Design review: a minibinder against a plasmid maintenance system killer protein

Target, a plasmid maintenance system killer protein from the Parcubacteria group (possibly a single domain): MEISFKNEKLKKLCEDYHDLSREYGNKQAEKIMQRIRELQAFENLYDASKLPQLKLHPLKGNYSGCFAVNLIQPYRMIFEPLNGAVADYTTITKIKIIEPRTDYH

Starting binder, 92 residues: MKEISKEQLLEIFKEIAKIDKDNAKSFLKGYPVMRKLPKDLRIDVFEEFLKEVQEKNKKFDKKESKKIFKKMLENLSDEEIDEIFKEIAKEI

Predicted starting complex, target first:
């Protein structure tokens, strides 16, 4: 999928392993970059939803319309779709990362 | 390097199935999606799966299973792996 970021600061952080490691620690930084590579490799959200290790699921409340994937517990990555319909994951091909790492879902 | 056989793959998935049969079947059935990933990412996903198995039985040794999976990716085509995994899913 096409991946973008909430803002330029977040994009630069996620593009530099050393900065990402400084912010979140080595193991979470490795997992964050792995999740980004996995989401990039899948053509749409439906394919990503079939990878059990992601634990991909929609969010409610303040993150309504967003999705989460697991990192190293208890942390998650949050992203929102930029196209398609949330009722049809095959139509979602562009996503924006909102939270590269958070401890809520 | 020595070739990887269906029997070696069956052996590791039988051991995993003794611990978590449903997760083993799900992994085998999900491989056609996982093969859309680069091989290094497929290895990482398998490592996560083995960690889940080890959480259910702390004595489970991931090392041999990971070695065999890596050799499988090096020596077998995606079509061969798909066929072998379908057969193993029926046998465990």
């Amino acid at each position: 999928m096409e991946i973008s970021f909430k803002n330029e600061k977040l994009k630069k952080l996620c593009e530099d392993y050393h900065d990402l490691s400084r912010e979140y620690g080595n193991k979470q930084a490795e997992k964050i970059m792995q999740r980004i590579r996995e989401l990039q490799a899948f053509e749409n959200l439906y394919d990503a939803s079939k990878l059990p290790q992601l634990k991909l699921h929609p969010l409610k409340g303040n993150y309504s319309g967003c999705f989460a994937v697991n990192l190293i517990q208890p942390y998650r990555m949050i992203f929102e779709p930029l196209n398609g319909a949330v009722a049809d994951y095959t139509t979602i091909t562009k996503i924006k990362i909102i939270e590269p790492r958070t401890d809520y879902h | 390097m020595k070739e990887i056989s269906k029997e070696q793959l069956l052996e590791i998935f039988k051991e995993i199935a003794k611990i978590d049969k449903d997760n083993a079947k799900s992994f085998l059935k999900g491989y056609p999606v996982m093969r859309k990933l680069p091989k290094d990412l497929r290895i990482d996903v398998f490592e996560e799966f083995l960690k889940e198995v080890q959480e259910k039985n702390k004595k489970f040794d991931k090392k041999e299973s990971k070695k065999i999976f890596k050799k499988m990716l090096e020596n077998l085509s995606d079509e061969e792996i798909d066929e072998i995994f379908k057969e193993i899913a029926k046998e465990i």

The site runs from a charged, polar target helix (K31, Q34, R35, R37, E38) to a more hydrophobic patch (A41, F42, L51, P52) bordered by D47, K50, Q53 and K55. The starting binder meets it with helices 2 and 3 and the loop between them. All structures and binding effects here are predictions, not measurements. Each design is compared with the baseline, the best design up to that point, and substitutions are always in the binder.

1. E48→L, in helix 3, underperforms the starting design by a wide margin in silico. E48 forms salt bridges with target K31 and R35, hydrogen-bonds to Q34 and rests against Q53. The leucine variant has no reliable placement on the target, suggesting that these polar interactions outweigh any repulsion between E48 and nearby target E38.

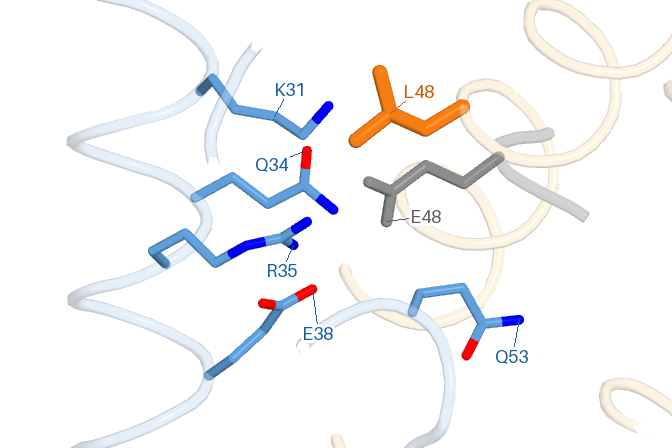
E48→L, with the old side chain in gray, the new in orange, and target K31, Q34, R35, E38 and Q53 in blue. These views use one predicted model apiece and draw its polar contacts as dashes; only those that persist from model to model count as bonds in the text.

2. F27→L with D44→L outperforms the start in silico and becomes the baseline. In helix 2, L27 grazes target P52 and Q53, where F27 has no steady contact. In helix 3, L44 lies against target Q34, as D44 does. Binder S26 gains contact with target P52, and binder E52 a hydrogen bond to target Q53. The helices may seat better, but neither substitution is tested alone.

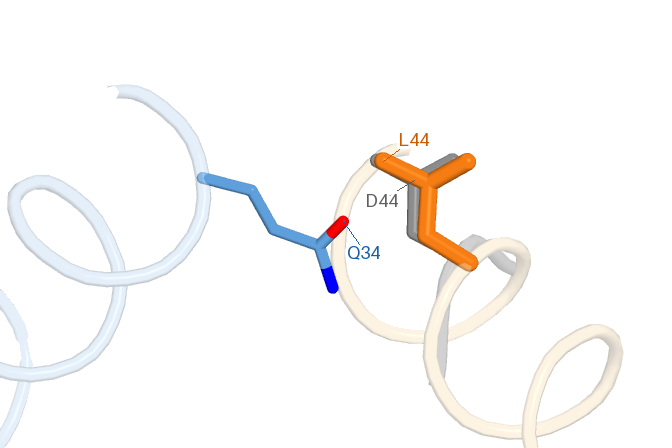
D44→L beside target Q34.

3. G30→S, in helix 2, outperforms the baseline in silico and is kept. Glycine only skims target K50, whereas serine sits against P52. A small side chain plausibly fills space and steadies the helix, enough to offset binder V33 losing target F42 and binder M34 losing target L51.

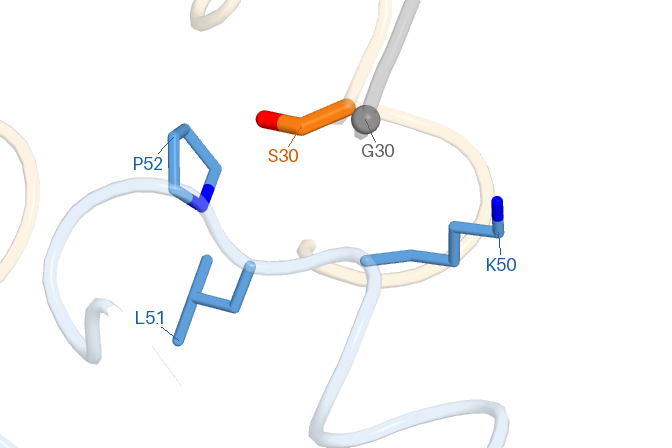
G30→S with target K50, L51 and P52.

4. Together, V45→T and E48→D in helix 3 outperform the baseline in silico, and both carry forward. Threonine, similar in shape to valine, stays against target L51, reaches Q53 and adds a hydrogen bond to E38. The shorter D48 keeps the salt bridges to target K31 and R35 and hydrogen-bonds to Q34. Binder N23 also gains a hydrogen bond to target Q53, while binder V33 and K36 gain contact with target F42. Better polar pairing may explain the result, though each substitution's share is unknown.

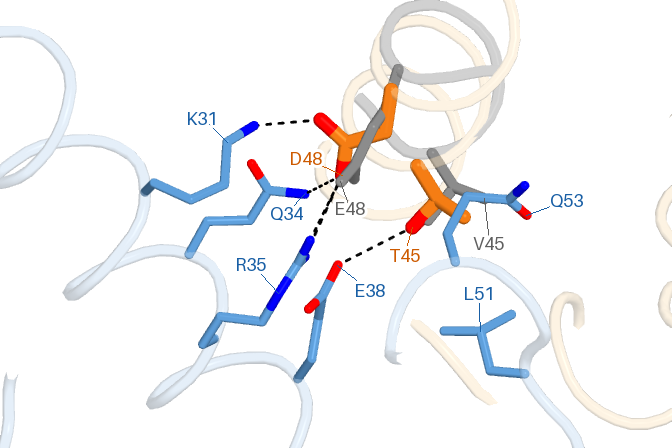
V45→T and E48→D among target K31, Q34, R35, E38, L51 and Q53.

5. I81→K underperforms in silico and is dropped. Neither side chain at this helix 5 position has a steady target contact, so the interface does not explain the loss.

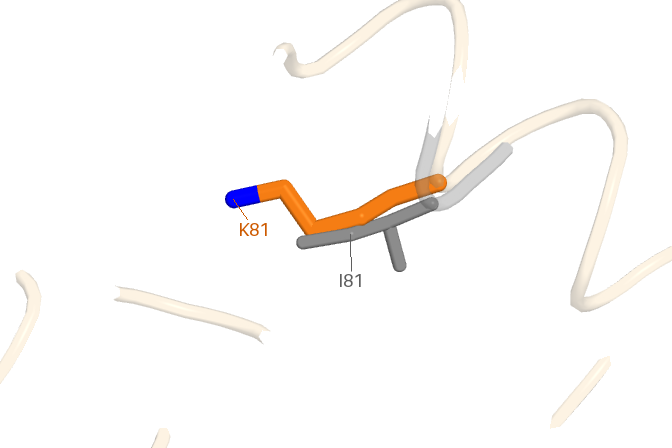
I81→K, with no target residue near enough to draw.

6. With K36→F and P38→G, the design underperforms heavily in silico. K36, at the end of helix 2, lies against target F42 and forms a salt bridge with D47, while loop residue P38 brushes target A41. The variant yields no dependable pose. Losing the charge pair, loosening the loop, or both could be responsible.

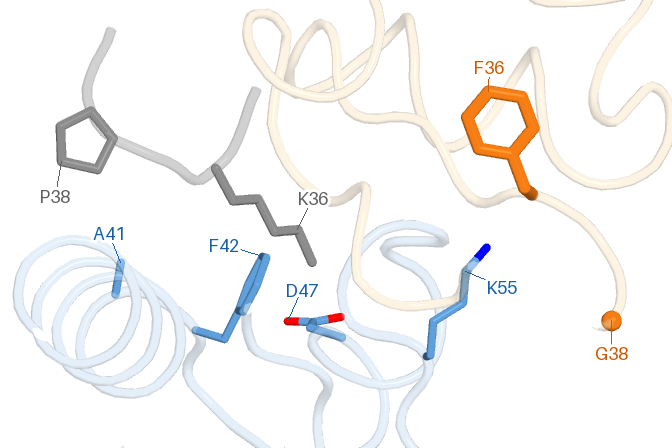
K36→F and P38→G laid onto the earlier pose, with target A41, F42, D47 and K55.

7. N23→L plus E91→K underperforms the baseline in silico. Leucine cannot reproduce the hydrogen bond from N23, in helix 2, to target Q53. Binder S26 also loses target P52, and binder T45 loses target Q53. Position 91, in helix 5, has no steady contact either way, so the contacts point to position 23 without isolating it.

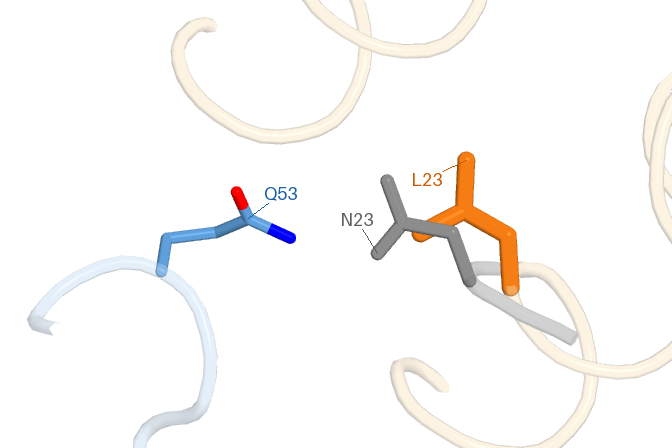
N23→L beside target Q53.

8. L27→Y with T45→Q roughly matches the baseline in silico and is not adopted. Y27 remains at the fringe of target P52 and Q53. Q45 keeps the hydrogen bond to target E38 and leans on that residue instead of L51 and Q53, apparently an even trade.

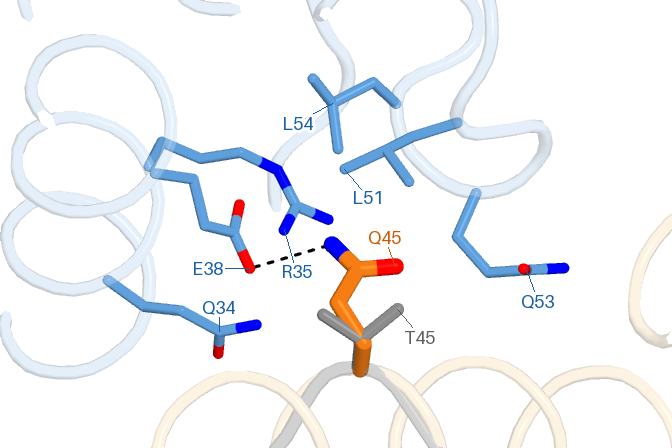
T45→Q with target Q34, R35, E38, L51, Q53 and L54.

9. S30→I and L41→Q together underperform by a large margin in silico. The bulkier I30 meets target L51 instead of P52. In helix 3, Q41 exchanges leucine's packing against target R37 and E38 for a hydrogen bond to R37. Binder F49 gains target P52, but binder N23, S26 and K36 lose target Q53, P52 and F42, respectively, which suggests that helix 2 is displaced.

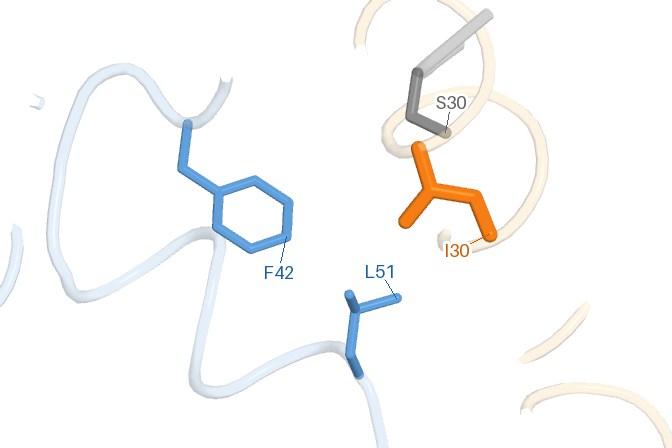
S30→I near target F42 and L51, with the old binder laid onto the new pose.

10. T45→N with F49→A performs about level in silico, so the baseline stands. N45 preserves the hydrogen bond to target E38 and the contacts with L51 and Q53. A49, in helix 3, still meets target Q53, so the aromatic ring appears dispensable in this pairing.

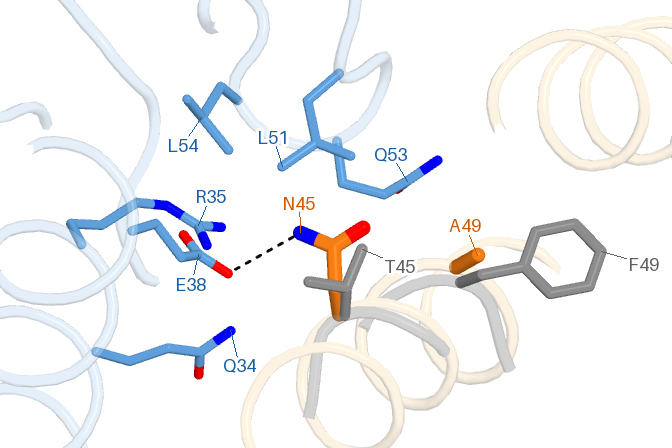
T45→N and F49→A with target Q34, R35, E38, L51, Q53 and L54.

11. Combining L37→K with D48→E gives a design that underperforms sharply in silico. It cannot be placed on the target with confidence. In the baseline, loop residue L37 lies against target E38 and F42, and D48 pairs with target K31 and R35. Earlier baselines accommodate E48, so suspicion falls on replacing the hydrophobic leucine with a charge, though that substitution is not isolated.

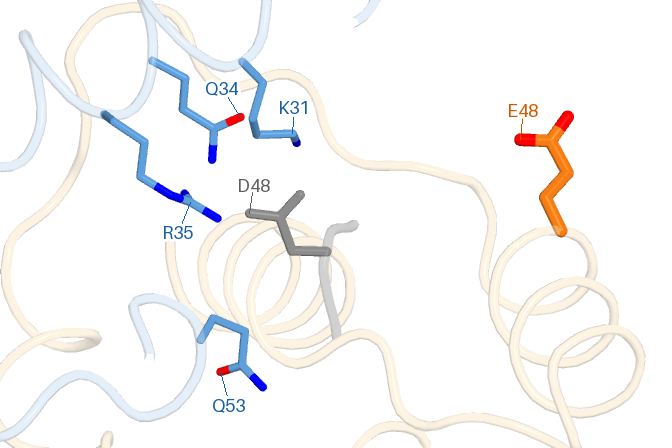
D48→E laid onto the earlier pose, with target K31, Q34, R35 and Q53.

12. L27→M and V33→F, both in helix 2, leave performance about unchanged in silico and are not kept. M27 makes fuller contact with target Q53. F33 retains target D47 and K50 but exchanges F42 for Y46, so the added bulk seems to shift contact without a net benefit.

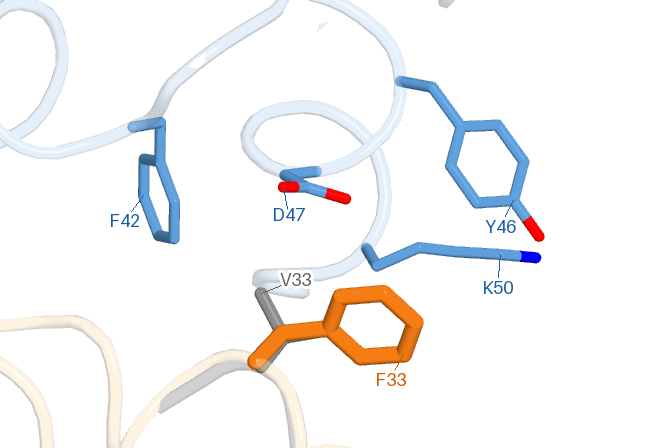
V33→F with target F42, Y46, D47 and K50.

13. N23→R with T45→H greatly underperforms in silico. H45 engages the target extensively, hydrogen-bonding to E38 and Q53 and touching L51. However, R23 lacks asparagine's hydrogen bond to target Q53, binder S26 leaves target P52, and binder D48 loses its salt bridge to target R35 while moving away from E38. The larger residues may disturb their neighbors more than the local gains repay.

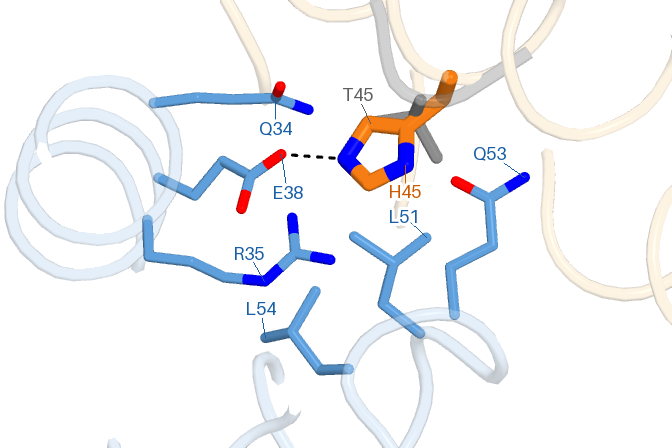
T45→H with target Q34, R35, E38, L51, Q53 and L54.

14. The design carrying L9→M in helix 1 and L28→A in helix 2 underperforms in silico. Neither position has a steady target contact before or after, yet binder N23 and S26 lose target Q53 and P52, respectively. Altered packing within the binder is a possible indirect cause.

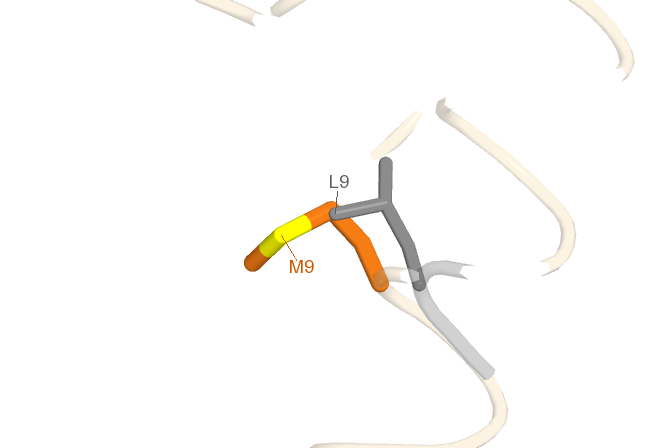
L9→M, with no target residue close enough to show.

15. L37→N paired with L41→F underperforms severely in silico. N37 touches target R37 in place of E38 and F42, while F41 keeps target R37 but trades E38 for M33 and Q34. Binder S30 loses target P52, and binder K36 no longer nestles against target F42 and D47. The original leucines may hold the binder in register across the site.

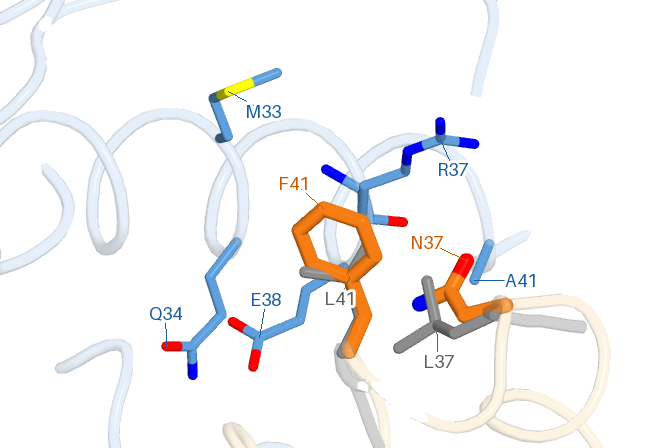
L37→N and L41→F near target M33, Q34, R37, E38 and A41, with the old binder laid onto the new pose.

16. S30→N with V33→A underperforms the baseline in silico. N30 still meets target P52, but A33 reaches only target K50, giving up F42 and D47. Although binder L37 gains target L51, binder N23, S26 and K36 lose contacts with target Q53, P52 and D47, respectively. Thinner packing along helix 2 is a plausible cause.

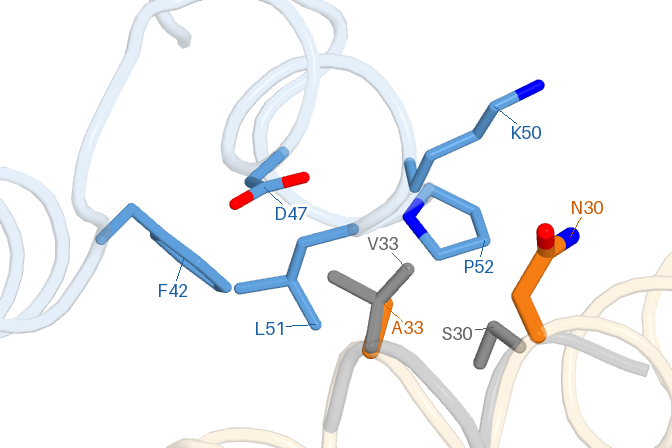
S30→N and V33→A with target F42, D47, K50, L51 and P52.

17. With L41→D and F49→W, the design underperforms in silico. D41 gains a salt bridge to target R37 but gives up leucine's contact with E38, and W49 meets target Q53 as phenylalanine does. Binder N23, S30 and K36 lose target Q53, P52 and F42, respectively. The new charge pair apparently fails to cover those losses.

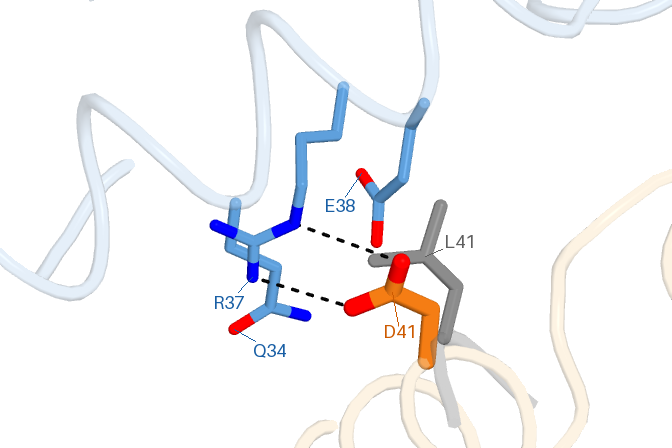
L41→D with target Q34, R37 and E38.

The best overall is design 4, which carries F27→L, G30→S, D44→L, V45→T and E48→D. It far outperforms the start in silico, and its interface is predicted with confidence.

Final sequence: MKEISKEQLLEIFKEIAKIDKDNAKSLLKSYPVMRKLPKDLRILTFEDFLKEVQEKNKKFDKKESKKIFKKMLENLSDEEIDEIFKEIAKEI

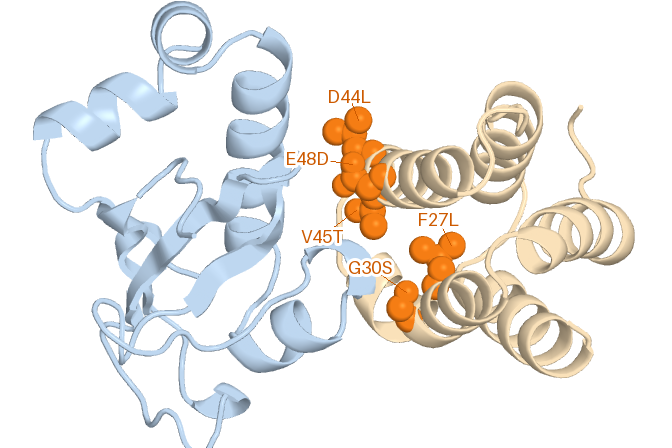
The final complex, with the target in pale blue, the binder in pale orange, and side chains that differ from the start as orange spheres.

Against the target's charged helix, the predictions favor an acid at binder position 48, paired with target K31 and R35, alongside binder D40 paired with target R37. Position 45 suits a neutral hydrogen-bond partner for target E38: threonine is retained, and designs with asparagine or glutamine perform similarly. Leucines at binder 37 and 41 cover target R37, E38 and F42, and every design replacing either underperforms, always with another substitution present.

Along helix 2, the predictions favor N23 for its hydrogen bond to target Q53, small serines at 26 and 30 against target P52, a hydrophobic residue at least as large as valine at 33, and K36 paired with target D47. Positions 27 and 49 appear more tolerant.

The predictions disfavor leucine at 48 and, less certainly because the substitutions come in pairs, isoleucine at 30 and histidine at 45. A new hydrogen bond or salt bridge need not improve predicted binding when contacts elsewhere slip, and even substitutions outside the interface can carry a cost.